A binder for this site on a bacterial HTH hxlR-type domain-containing protein faced a mixed chemical problem. The target's helices displayed tryptophan, isoleucine and proline among polar side chains, while the neighbouring strands carried both acids and bases. Covering the nonpolar surface meant also taking water away from polar groups, which is costly unless they find new partners.

The target sequence was: MARSRFGEPAGEQIEVCPVTQTQDIIAGKWKIIILWNLSTQTRRFNELQRLLPNISKGILTRQLRELEEDQMVHREVYKEVPPKVEYSLTPLGQSFIPILQSMGEWSKKNLVSK

The starting design, a minibinder of 71 residues, was: EEHLSKEELIKEIKRIKKRLEEKYPEEDLPESILKMMKAAKKNLKEGAEEKNFRTQLRNLKVAVAYFEEQQ

All structures and outcomes described here were predicted by computation, and none was tested experimentally. In the starting model, the binder's second helix and the loop before it lay against target W36, T40, Q101 and E105. Its third helix ran past target Q94, I97 and P98, with one end reaching the strands. Each mutant was compared with the parent sequence, meaning the best design up to that point.

The first mutant combined E31Y and E50K. Binder E31, in the second helix, rested on target W36 and made a backbone hydrogen bond to target E105, while E50, in the third, had no steady partner. Binding was computed to be essentially unaltered, and the parent sequence was kept. Y31 made the same contacts and K50 found none, although binder K35 lost its contact with target T40. The preserved contacts at position 31 may explain the tolerance.

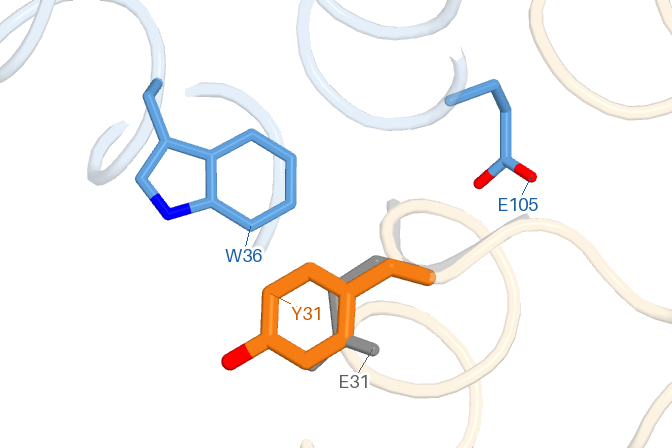
E31Y beside target W36 and E105, with the old side chain gray, the new one orange and target residues blue. In every panel, a dashed line is a polar contact in that particular model; the discussion ignores those that don't recur across predictions.

E27L changed a binder loop glutamate that only grazed target K108. Against the parent sequence, the prediction was far worse. The mutant could not be placed on the target with confidence, and so slight an original contact did not explain why. Leucine may have removed a longer-range charge attraction or unsettled the loop.

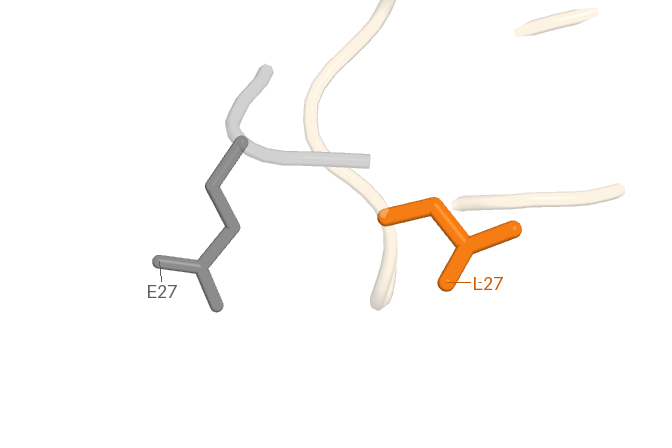
E27L laid onto the parent's pose, with no target residue near enough to draw.

P30H, K35Q and F67L came together. In the binder, loop residue P30 lay against target Q101 and E105, K35 in the second helix against W36 and T40, and F67 in the third just reached Q101. This mutant was predicted to be a much poorer binder. No reliable arrangement of the complex emerged. Losing proline could have loosened the loop, but the three effects could not be separated.

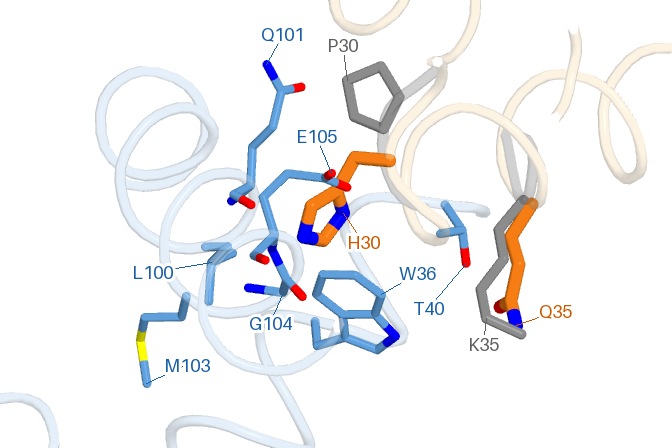
P30H and K35Q laid onto the parent's pose, near target W36, T40, Q101 and E105.

The next mutant carried Q56N and V62Y in the binder's third helix. Q56 scarcely met target T40, whereas V62 sat against the nonpolar target pair I97 and P98. With these mutations, predicted affinity fell steeply, and the binding geometry became uncertain. Tyrosine was plausibly too large for the space valine had filled, although Q56N might also have contributed.

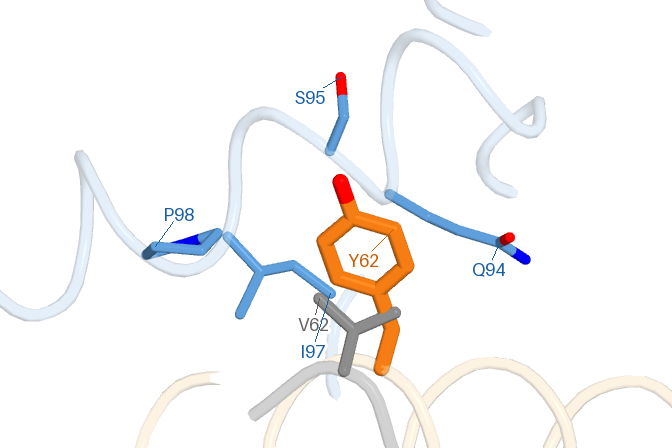
V62Y with target Q94, S95, I97 and P98.

V62W changed that same valine alone, putting an indole ring at the contact with target I97 and P98. With it in place, modelled binding dropped sharply, and again no dependable complex was found. Both aromatic replacements fitted the inference that the two helices approached too closely here to admit a large ring.

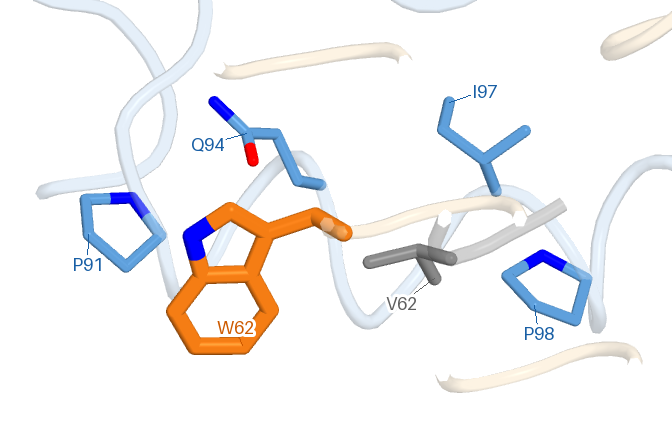
V62W with target P91, Q94, I97 and P98.

K35M replaced the second-helix lysine that lay against target W36 and T40. Tighter binding was computed, and this mutant became the parent sequence. M35 kept the T40 contact but not the one with W36, and elsewhere binder K51 gained a hydrogen bond to target Y78. Methionine offers much of lysine's reach without its charge, so it probably cost less to withdraw from water.

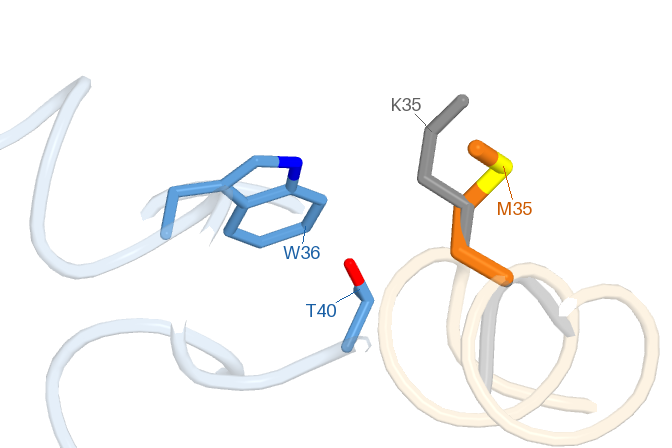
K35M with target W36 and T40.

P30A and R58E altered the binder proline beside target Q101 and E105 and a third-helix arginine resting on target Q94. The pair was predicted to be worse than the new parent. A30 kept both neighbours and E58 hydrogen-bonded to Q94, but the bond from binder K51 to target Y78 disappeared. A more flexible loop or the charge reversal could have outweighed the new hydrogen bond.

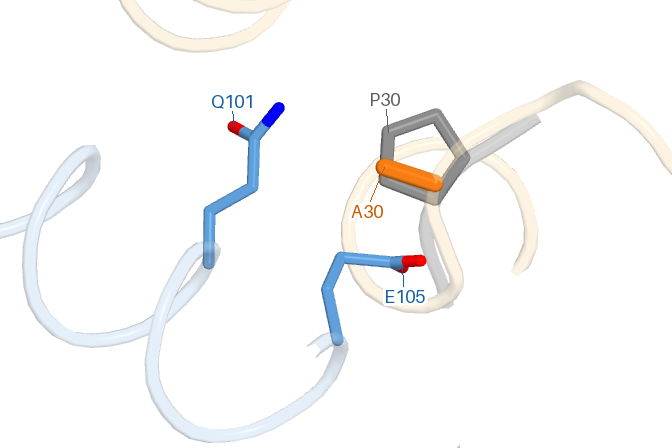
P30A with target Q101 and E105.

S32T was paired with E49N. Binder S32, in the second helix, touched target W36 and Q101 and hydrogen-bonded to the latter. Binder loop residue E49, originally salt-bridged to target K84, by now hardly reached it. The mutant was expected to be a better binder, and both mutations were carried forward. T32 preserved the serine's contacts, while N49 hydrogen-bonded to target Y78 and binder K51 ceased to do so. Threonine's extra methyl group may have improved the fit, or asparagine may have suited the strand surface better; neither was tried alone.

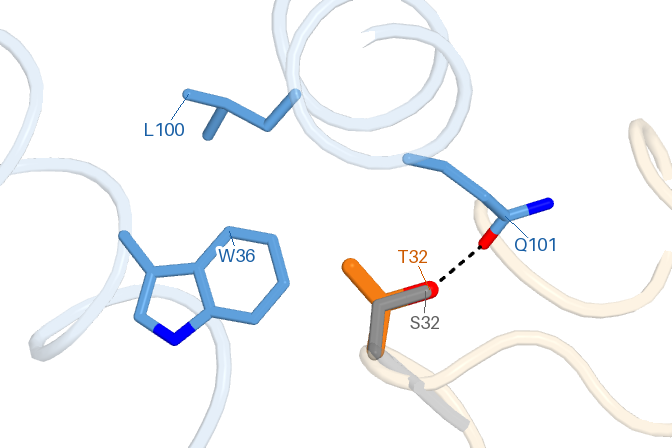
S32T with target W36, L100 and Q101.

K51R, R58H and Y66H spanned the binder's third helix. K51 formed a salt bridge with target E76, R58 leaned on Q94, and Y66 touched P98 while hydrogen-bonding to S102. With these mutations, predicted affinity rose, and all three entered the parent sequence. R51 retained the salt bridge and added a hydrogen bond to target H74. H58 stayed against Q94, and H66 kept the tyrosine's contacts while also meeting target Q101. Arginine's broad guanidinium group can serve two partners, and histidine offers a compact ring that still hydrogen-bonds. Either feature might have helped, but the gain belonged to the set.

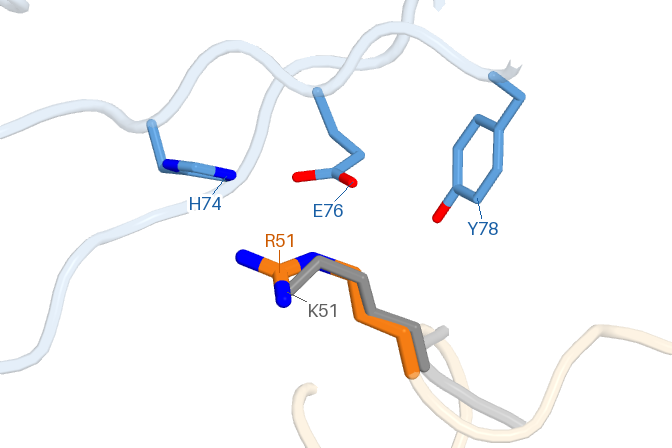
K51R with target H74, E76 and Y78.

K42L, N52S and F67A followed. Binder K42, in the second helix, skimmed target Q41, and F67 skimmed Q101. Binder N52, in the third helix, lay against target T42 and by this stage hydrogen-bonded to E86. With the three in place, computed binding fell a long way, leaving no trustworthy placement to inspect. Serine may have been too short to reach E86, and alanine may have removed packing within the binder.

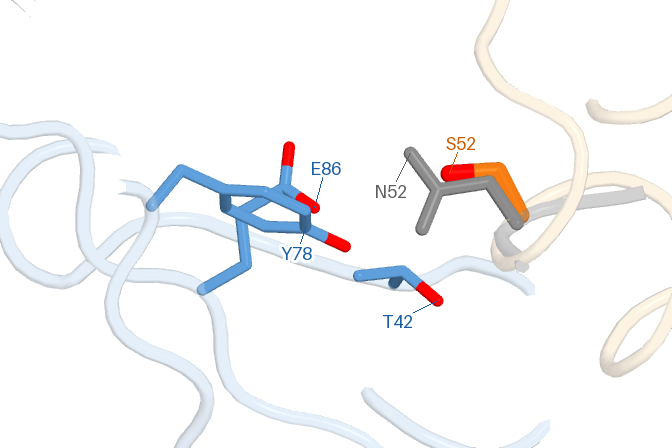
N52S laid onto the parent's pose, with target T42, Y78 and E86.

E31A and R51Y changed the binder glutamate at target W36 and E105 and the arginine linking target H74 and E76. The calculation gave weaker binding. A31 still touched W36 but lost the backbone bond to E105. Y51 rested on H74 and hydrogen-bonded to target S88, and binder E27 gained a backbone bond to target K108. These additions apparently did not repay the loss of the E76 salt bridge and the bonds to H74 and E105, though either mutation could have been responsible.

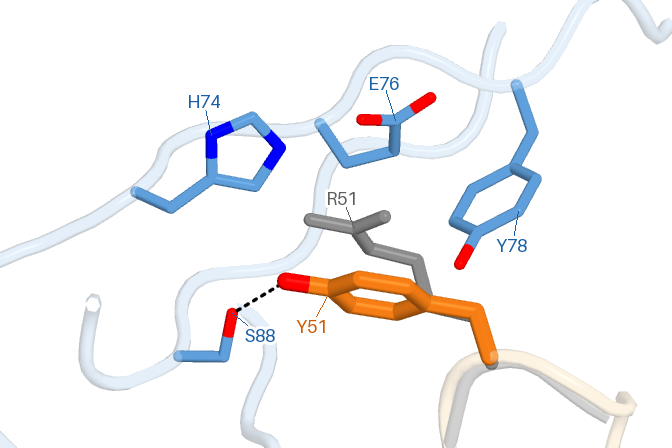
R51Y with target H74, E76, Y78 and S88.

N59H and A63F lay in the binder's third helix. N59 hydrogen-bonded to target Q94 and the backbone of S39 while touching I97, and A63 made a backbone hydrogen bond to target Q101. The prediction was far worse than for the parent, and the model no longer settled on a convincing complex. Both replacements were bulkier and probably crowded a close-fitting part of the interface, though neither was isolated.

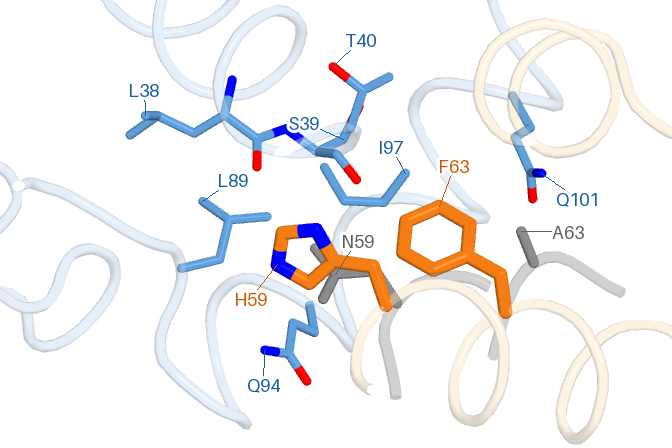
N59H and A63F with target S39, Q94, I97 and Q101.

I33V trimmed one carbon from a second-helix binder residue at the fringe of target Q101. Mutant and parent were predicted to be roughly on par, so isoleucine stayed. V33 made the same marginal contact, suggesting that the missing carbon had done little at the interface.

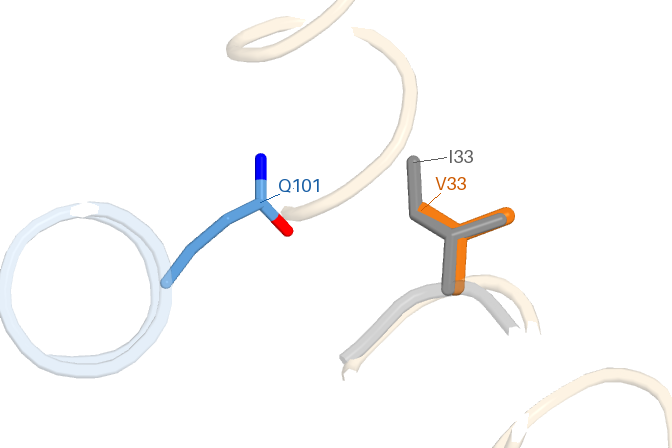
I33V with target Q101.

R51F and H58E replaced the binder arginine bonded to target H74 and E76 and the histidine resting on target Q94. With them, predicted affinity fell. F51 only brushed target H74, Y78 and S88, while E58 hydrogen-bonded to Q94 and binder N52 gained a bond to target T42. The lost salt bridge was a plausible cause, but glutamate at 58 had also appeared in an earlier mutant that fared worse.

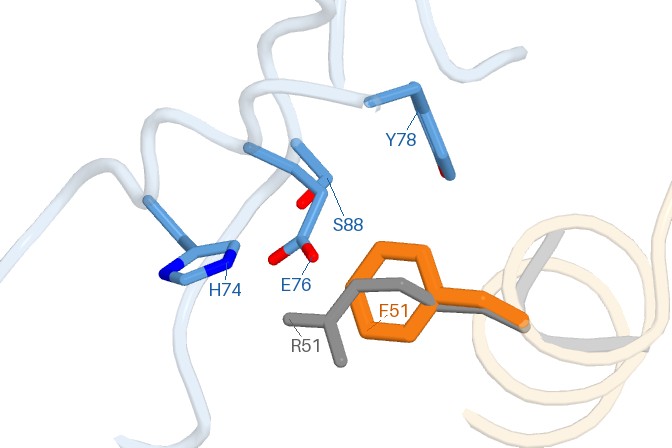
R51F with target H74, E76, Y78 and S88.

N52K changed only the binder asparagine that touched target T42 and hydrogen-bonded to E86. With lysine in place, modelled binding declined. K52 lay against target Q41 and T42 and formed no salt bridge with E86, despite their opposite charges. Asparagine's shorter amide seemed better positioned to meet that carboxylate.

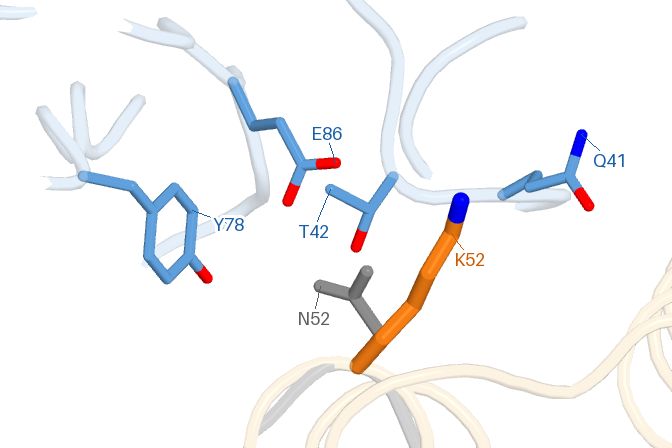
N52K with target Q41, T42, Y78 and E86.

F67Q replaced the binder phenylalanine at the edge of target Q101. Much weaker binding was computed, and the mutant's position on the target became uncertain. The faint original contact could not account for this. The ring may instead have supported the binder's own fold, a role that a polar amide would fill poorly.

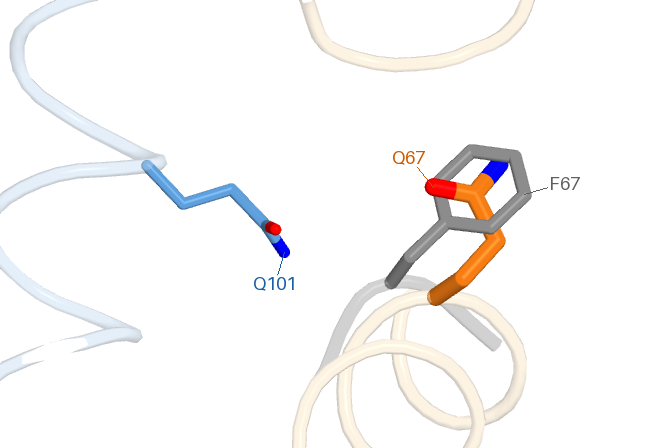
F67Q laid onto the parent's pose, with target Q101.

N52T and F67M revisited the asparagine at target T42 and E86 and the phenylalanine near target Q101. This mutant was expected to be a far poorer binder. T52 lost the E86 hydrogen bond and hardly met its neighbours, while M67 remained marginal. Binder P30 and E31 also lost their contacts with target E105, hinting at a wider shift that either mutation might have caused.

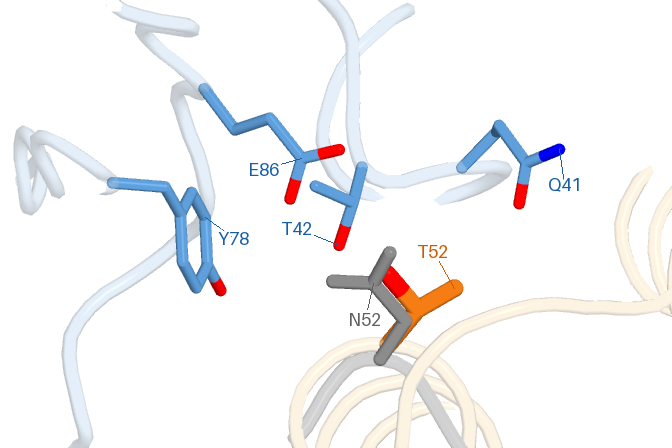
N52T with target Q41, T42, Y78 and E86.

P30A and H58N changed the binder proline against target Q101 and E105 and the histidine against target Q94. Predicted affinity dropped. A30 now only grazed Q101, N58 scarcely reached Q94, and binder E31 lost its backbone bond to E105. Every mutant lacking this proline had fared worse, consistent with its ring steadying the loop, although it was never replaced alone.

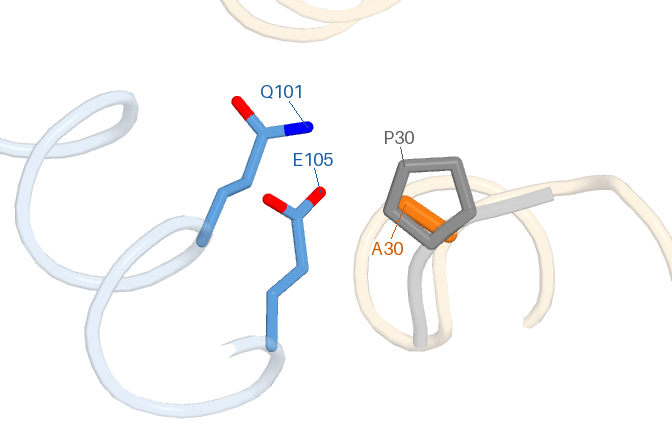
P30A with target Q101 and E105.

The best design overall carried S32T, K35M, E49N, K51R, R58H and Y66H. It was predicted to bind far better than the starting design, with a confidently modelled interface.

Its sequence was: EEHLSKEELIKEIKRIKKRLEEKYPEEDLPETILMMMKAAKKNLKEGANERNFRTQLHNLKVAVAHFEEQQ

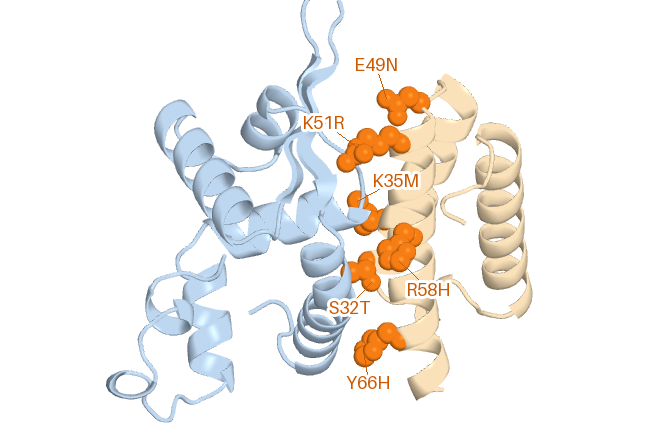
The final complex, with the target pale blue, the binder pale orange and side chains that differ from the start as orange spheres.

Against the target's helices, the predictions favoured compact, closely fitted binder side chains: valine at 62 on target I97 and P98, asparagine at 59 bonding to S39 and Q94, and alanine at 63 beside Q101. Histidines at 58 and 66 flanked these, though they were adopted only as part of a set. Along the binder's second helix and its preceding loop, the preferred design had proline at 30, a backbone bond from 31 to target E105, a small hydroxyl side chain at 32 for target W36 and Q101, and uncharged methionines at 35 and 36 against target T40, S39 and I97.

At the target's strands, the predictions favoured well-placed polar partners: binder asparagine 49 for Y78, arginine 51 for H74 and E76, and asparagine 52 for E86. They argued against large rings at 62 and, less directly, against added bulk at 59 and 63, aromatics at 51 and glutamate at 58. They also favoured keeping binder E27 and F67, whose slight contacts with the target gave no warning of how costly their replacement was computed to be.